User: What is the target, and what is its binding site like?

Expert: It is a cupin type-2 domain-containing protein from the leotiomyceta fungi, possibly just one domain of it. The site is a largely hydrophobic stretch of strands, bordered by loops carrying both nonpolar and charged side chains.

User: The binder is a 76-residue minibinder.

Target sequence: MSVKRSIIASTPLPLLPGYENRLIRLEFPPGVEGAVHSHPVIGLGYVVSGEHYSQWEGGEMEYYKAGDMFLDRALEKHVHTSNPSKTEPLVIIISYVIKIGEANITAL

Starting binder: MESQEILLKLFKIVKNAPNIEEEVEEEIKKTLRELKKLMKDKELIRYQLYNFLPIIVKDEEKREKAKKIFEEVLNE

How should I read the comparisons?

Expert: All structures and binding effects here are computed predictions, not experimental findings. Each mutant carries edits to the binder and is compared with the reference, the best design so far. Initially that is the starting binder, which has no reliable placement on the target.

User: Is Leu8→Ala harmful or helpful to the complex?

Expert: Harmful, by prediction. Alanine removes most of a hydrophobic side chain from the binder's first helix, but neither version docks convincingly, so contacts cannot explain the loss.

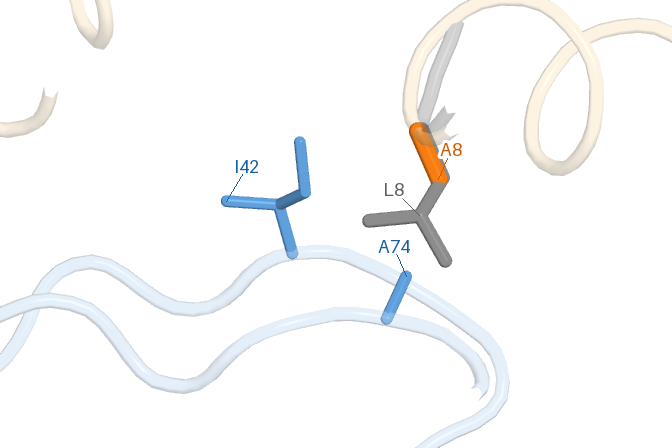
Leu8→Ala near target Ile42 and Ala74, with the old binder laid onto the new pose, the old side chain gray, the new one orange and target residues blue. In every panel, a dashed line is a polar contact in that particular model; a bond that most other predictions lack is treated as absent in the text.

User: Verdict on Lys12→Phe/Lys15→Arg/Ile56→Leu?

Expert: Predicted to be detrimental. The first helix trades one positive charge for an aromatic ring and reshapes another, while a third-helix side chain shifts its branch point. Placement stays uncertain, and no single edit can be blamed.

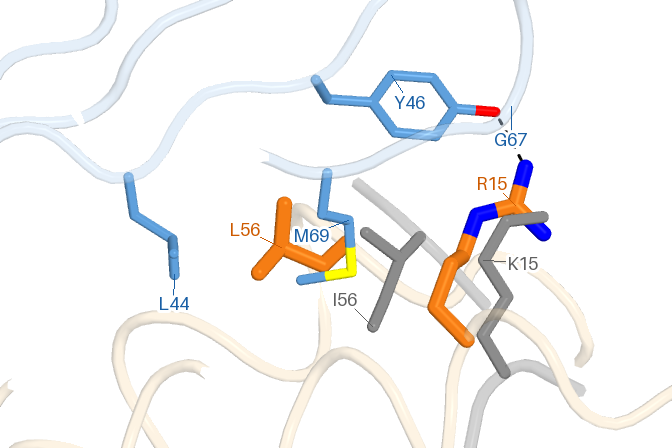
Ile56→Leu and Lys15→Arg with target Leu44, Tyr46, Gly67 and Met69.

User: Does Phe11→Trp strengthen binding?

Expert: No, predicted binding gets weaker. The larger ring may be harder to accommodate on the first helix, though there is no dependable pose to check that against.

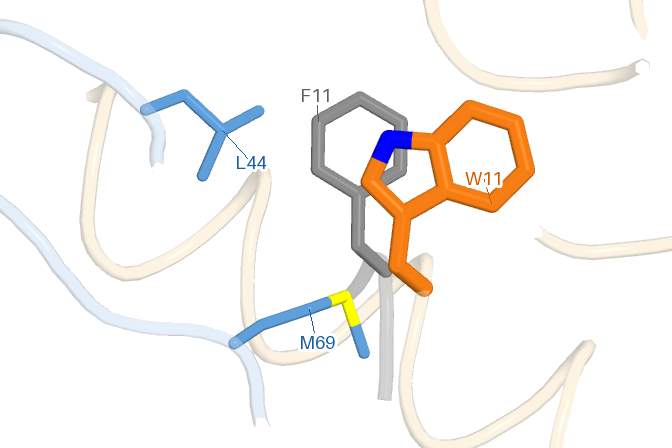
Phe11→Trp with target Leu44 and Met69.

User: Would the Glu43→Trp mutant bind less well than the reference?

Expert: Yes, it is expected to bind less well. A bulky aromatic replaces an acid in the third helix, and the docking remains unresolved, leaving the cause unclear. The starting binder is still the reference.

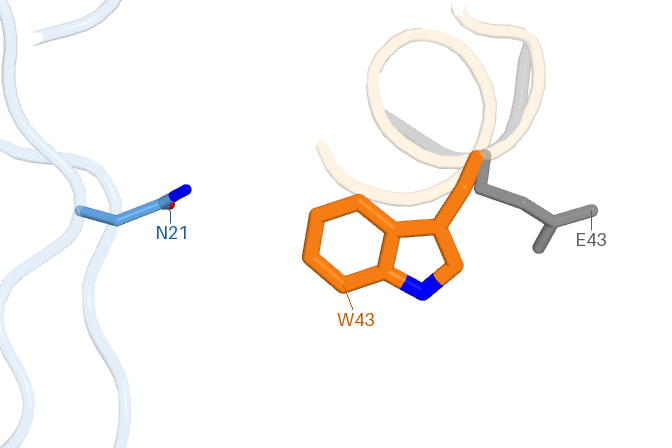
Glu43→Trp near target Asn21, with the old binder laid onto the new pose.

User: Summarise the binding consequence of Phe11→Met/Tyr50→Ile/Lys58→Ser.

Expert: Enhanced binding is predicted, and this mutant becomes the reference. The binder now has a defined position on the target. Its Met11 grazes target Met69, while its Ile50, in the third helix, and Ser58, in a loop, make no lasting target contact. Flexible methionine may fit where a rigid ring did not, but the gain belongs to the three edits together.

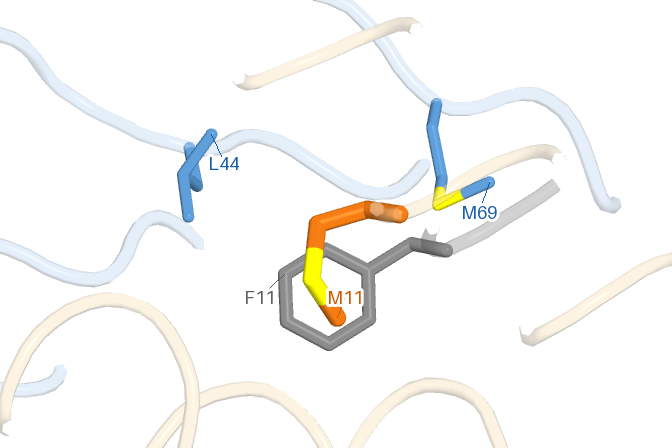
Phe11→Met with target Leu44 and Met69.

User: Is Met11→Ile something I'd regret ordering, binding-wise?

Expert: Probably; predicted binding gets much worse. Binder Met11 only brushes target Met69, yet with isoleucine the binder loses its defined placement. Both residues are hydrophobic, so shape may be the issue: isoleucine branches next to the backbone, whereas methionine is slender and adaptable.

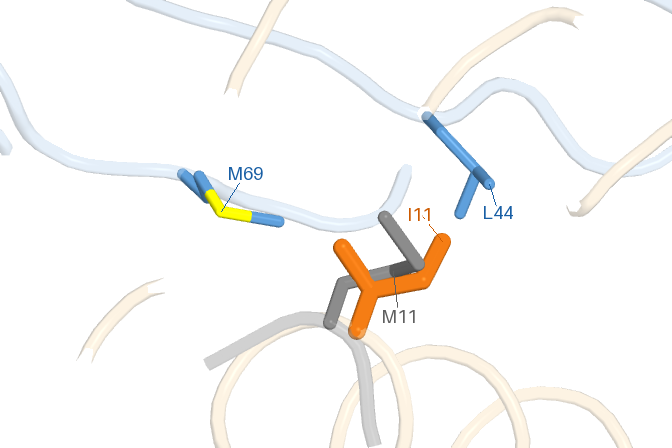
Met11→Ile with target Leu44 and Met69.

User: Does Lys12→Ile harm or help the complex?

Expert: It is predicted to harm it. Lys12, on the binder's first helix, rests against target Met69, and the mutant cannot be placed reliably. Lysine's long carbon chain may offer a reach that isoleucine lacks, while keeping a charged tip available to water.

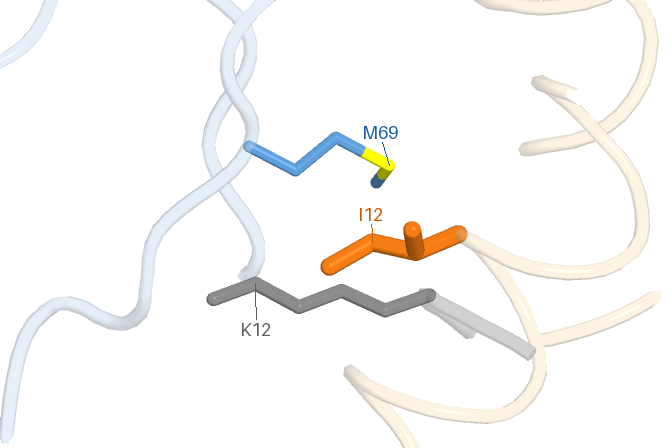
Lys12→Ile with target Met69.

User: What is the verdict on Ile56→Val?

Expert: Strongly beneficial in the predictions, so Val56 is carried into the new reference. Both side chains sit against target Tyr46 and Met69 from the third helix, so the contacts alone do not explain the gain. Valine is one carbon smaller and may let the helix settle more comfortably onto the same patch.

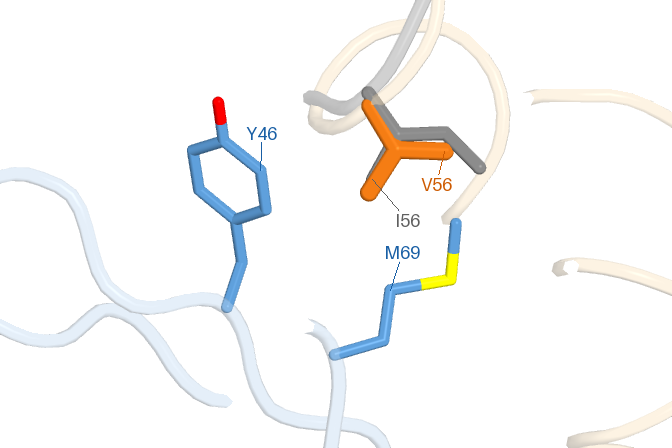
Ile56→Val with target Tyr46 and Met69.

User: Does Asn19→Val make binding stronger?

Expert: No, computed binding stays about the same. This binder loop position has no persistent contact with the target as either residue, which probably explains the tolerance. The reference keeps Asn19.

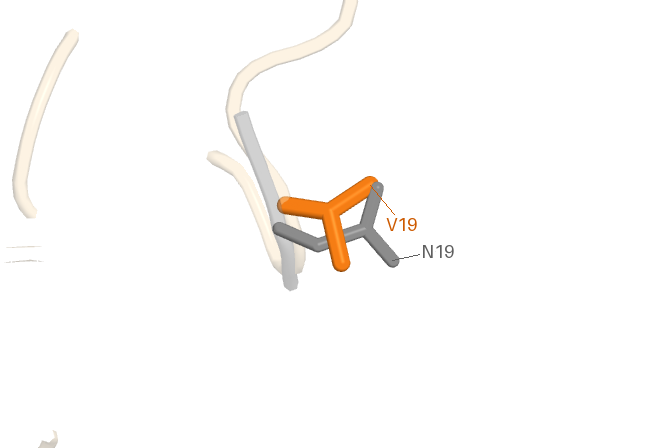
Asn19→Val, with no target residue close enough to be drawn.

User: Would Met11→Gln/Lys30→Glu/Asn51→Val bind less well than the reference?

Expert: Yes, far less well, by prediction. In the reference, binder Met11 lightly touches target Met69, binder Asn51 in the third helix lies against target Asn21, and binder Lys30 in the second helix has no regular partner on the target. The mutant has no trustworthy pose. Making position 11 polar or removing the amide at 51 could be costly, but neither effect can be separated from the other or from the charge reversal at 30.

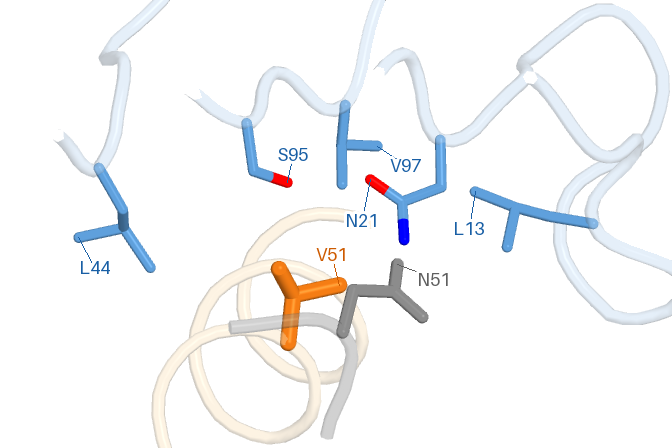
Asn51→Val with target Leu13, Asn21, Leu44, Ser95 and Val97.

User: Sum up what Asp41→Met/Gln48→Ile/Asn51→Gln does to binding.

Expert: Reduced binding is predicted. Binder loop position 41 skims target Leu16 before and after. In the third helix, Ile48 keeps glutamine's contact with target Val97 and adds target Leu44, while Gln51 stays against target Asn21 and gains a hydrogen bond to it. Elsewhere, however, binder Leu7 loses target Leu44 and binder Ile55 loses target Ile93. The local gains may come at the expense of the overall fit, though the responsible edit is unknown.

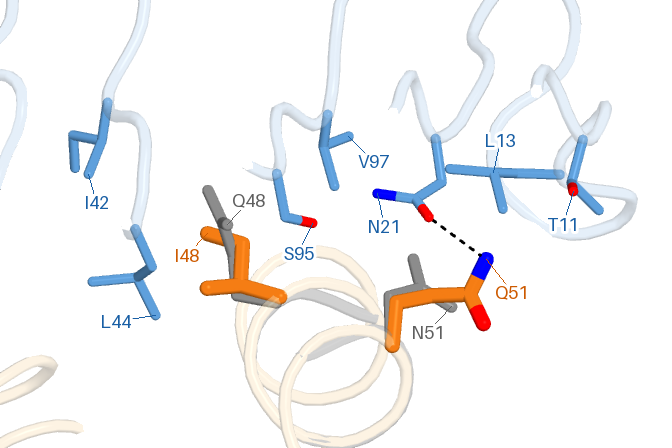
Asn51→Gln and Gln48→Ile with target residues including Asn21, Ile42, Leu44 and Val97.

User: Would I regret ordering Phe52→Ile?

Expert: Probably; modelled binding falls sharply. From the binder's third helix, Phe52 covers target Leu44, Gly45, Tyr46 and Met69, and with isoleucine the docking becomes uncertain. Glycine has no side chain, so it plausibly leaves a hollow that a broad ring fills better than a short, branched group.

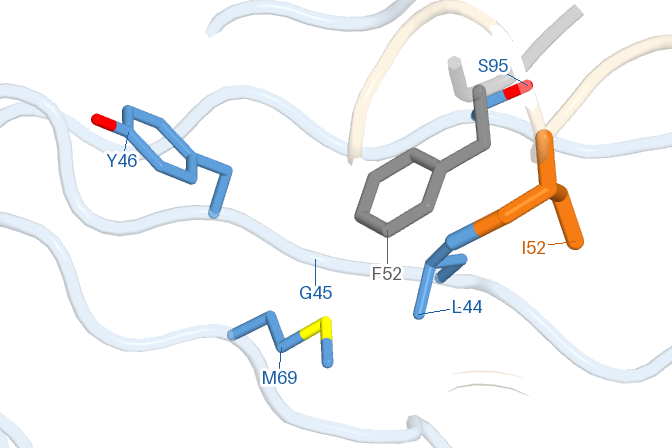
Phe52→Ile with target Leu44, Gly45, Tyr46, Met69 and Ser95.

User: Is Lys12→Arg harmful or helpful?

Expert: Neither; the prediction is roughly neutral. Arginine preserves the packing against target Met69 and adds a hydrogen bond to its backbone, without a clear benefit. Together with the isoleucine result, this suggests that a long, positively charged side chain suits the position. The reference retains Lys12.

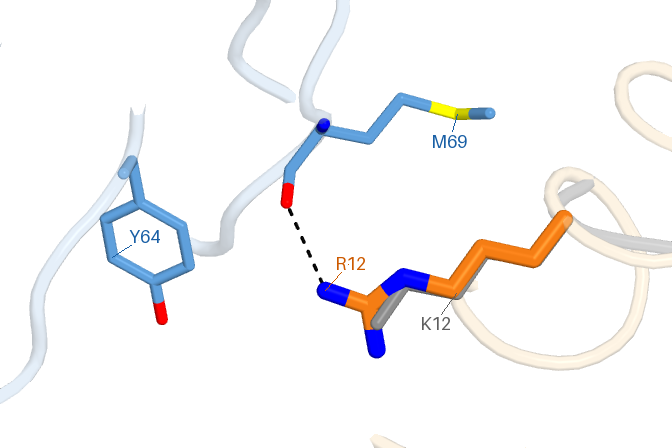
Lys12→Arg with target Tyr64 and Met69.

User: Your verdict on Lys15→Asp?

Expert: Predicted to be highly detrimental. Lys15, on the binder's first helix, also leans on target Met69, and the aspartate mutant has no well-defined placement. Aspartate is both shorter and opposite in charge, so lost reach, altered electrostatics or its poorer fit in helices could each contribute.

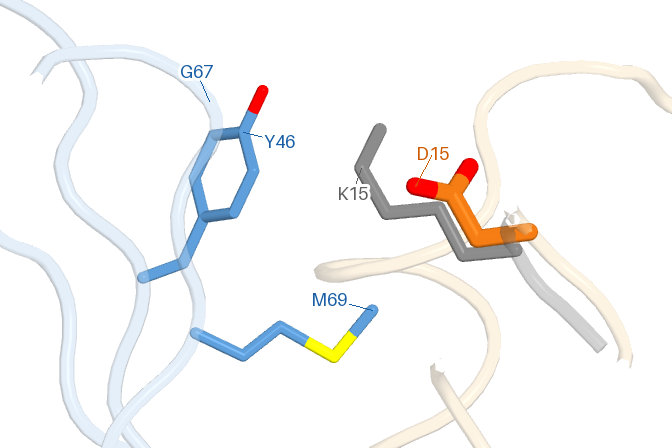
Lys15→Asp with target Tyr46, Gly67 and Met69, the mutant laid onto the earlier design's pose.

User: Does Phe52→Ser strengthen binding to the target?

Expert: No, binding is expected to get much weaker. The ring's packing across target Leu44, Gly45, Tyr46 and Met69 gives way to glancing contacts with target Leu44 and Ser95. Binder Ile55 also loses target Ile93, and a new hydrogen bond from binder Lys15 to the backbone of target Gly67 apparently cannot compensate. As with Phe52→Ile, the likely problem is the missing aromatic surface.

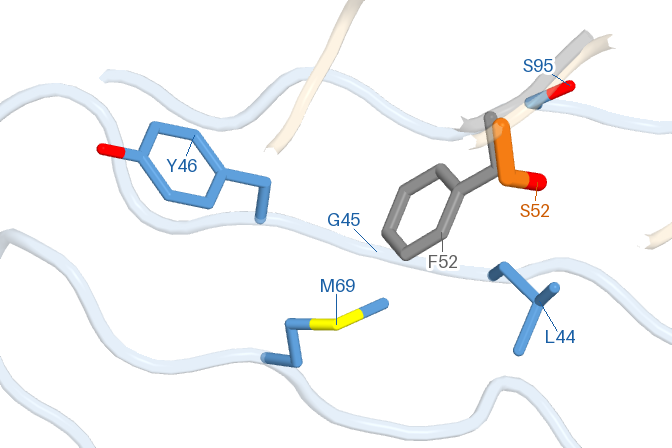
Phe52→Ser with target Leu44, Gly45, Tyr46, Met69 and Ser95.

User: Would the Ile55→Ala mutant bind less well than the reference?

Expert: Yes, much less well in the predictions. Ile55, in the binder's third helix, nestles against target Leu23, Tyr46 and Ile93. Alanine is probably too small to span that hydrophobic patch, and the mutant no longer docks reliably.

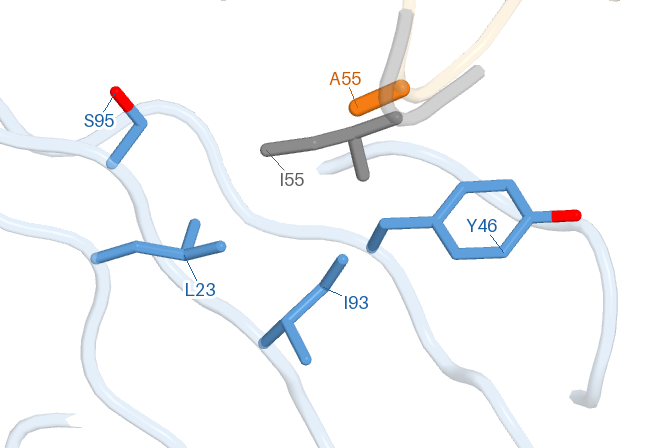
Ile55→Ala with target Leu23, Tyr46, Ile93 and Ser95.

User: Summarise the binding consequence of Gln48→His.

Expert: Predicted binding is enhanced, and the edit is kept. Glutamine lay against target Val97, whereas histidine reaches target Ile42 as well. Its flat ring may offer these nonpolar side chains a better packing surface while remaining polar itself. Elsewhere, binder Glu2 gains a salt bridge to target Arg73 and binder Ile55 loses target Ile93, so a wider adjustment may contribute.

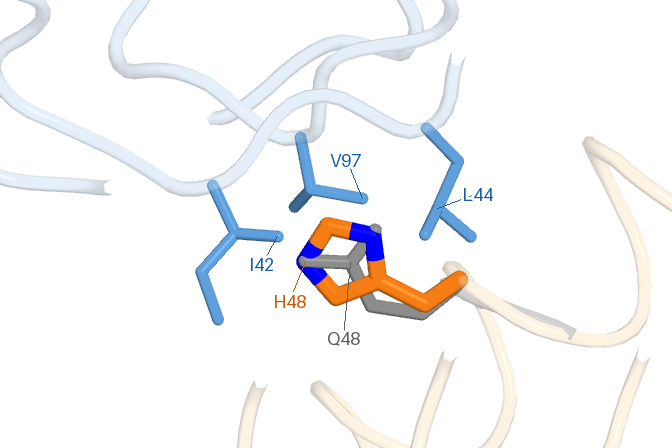
Gln48→His with target Ile42, Leu44 and Val97.

User: Which design comes out best overall?

Expert: The one carrying Phe11→Met/Gln48→His/Tyr50→Ile/Ile56→Val/Lys58→Ser. It is predicted to bind far better than the starting binder, and its interface is modelled with confidence.

Final sequence: MESQEILLKLMKIVKNAPNIEEEVEEEIKKTLRELKKLMKDKELIRYHLINFLPIVVSDEEKREKAKKIFEEVLNE

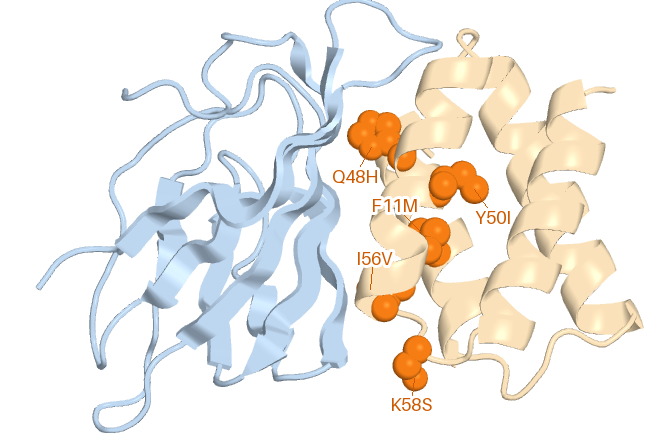
The whole final complex, with the target pale blue, the binder pale orange and side chains that differ from the start as orange spheres.

User: What does this target want from a binder?

Expert: The predictions favor closely fitted hydrophobic side chains along the binder's third helix. That means aromatic Phe52 over target Leu44, Gly45, Tyr46 and Met69, substantial Ile55 against target Leu23 and Tyr46, and compact Val56 beside target Tyr46 and Met69. At binder position 48, histidine is preferred to glutamine next to target Ile42 and Val97.

On the first helix, they favor long, flexible side chains around target Met69: methionine at 11, lysine or arginine at 12, and lysine at 15.

Other modelled contacts extend the interface, though their individual worth is less certain. Binder Leu7 and Leu8 add hydrophobic packing, binder Glu2 and Glu5 form salt bridges with target Arg73, and binder Gln4 hydrogen-bonds to target Ala74 and Glu76. Binder Glu43 and Tyr47 cover the target loop at Leu15 and Leu16, and binder Asn51 meets target Asn21.

The predictions argue against shrinking binder positions 8, 52 or 55, and against tryptophan at 11 or 43, isoleucine at 11 or 12, and aspartate at 15. Shape appears to count for more here than simply adding hydrophobic bulk or another hydrogen bond.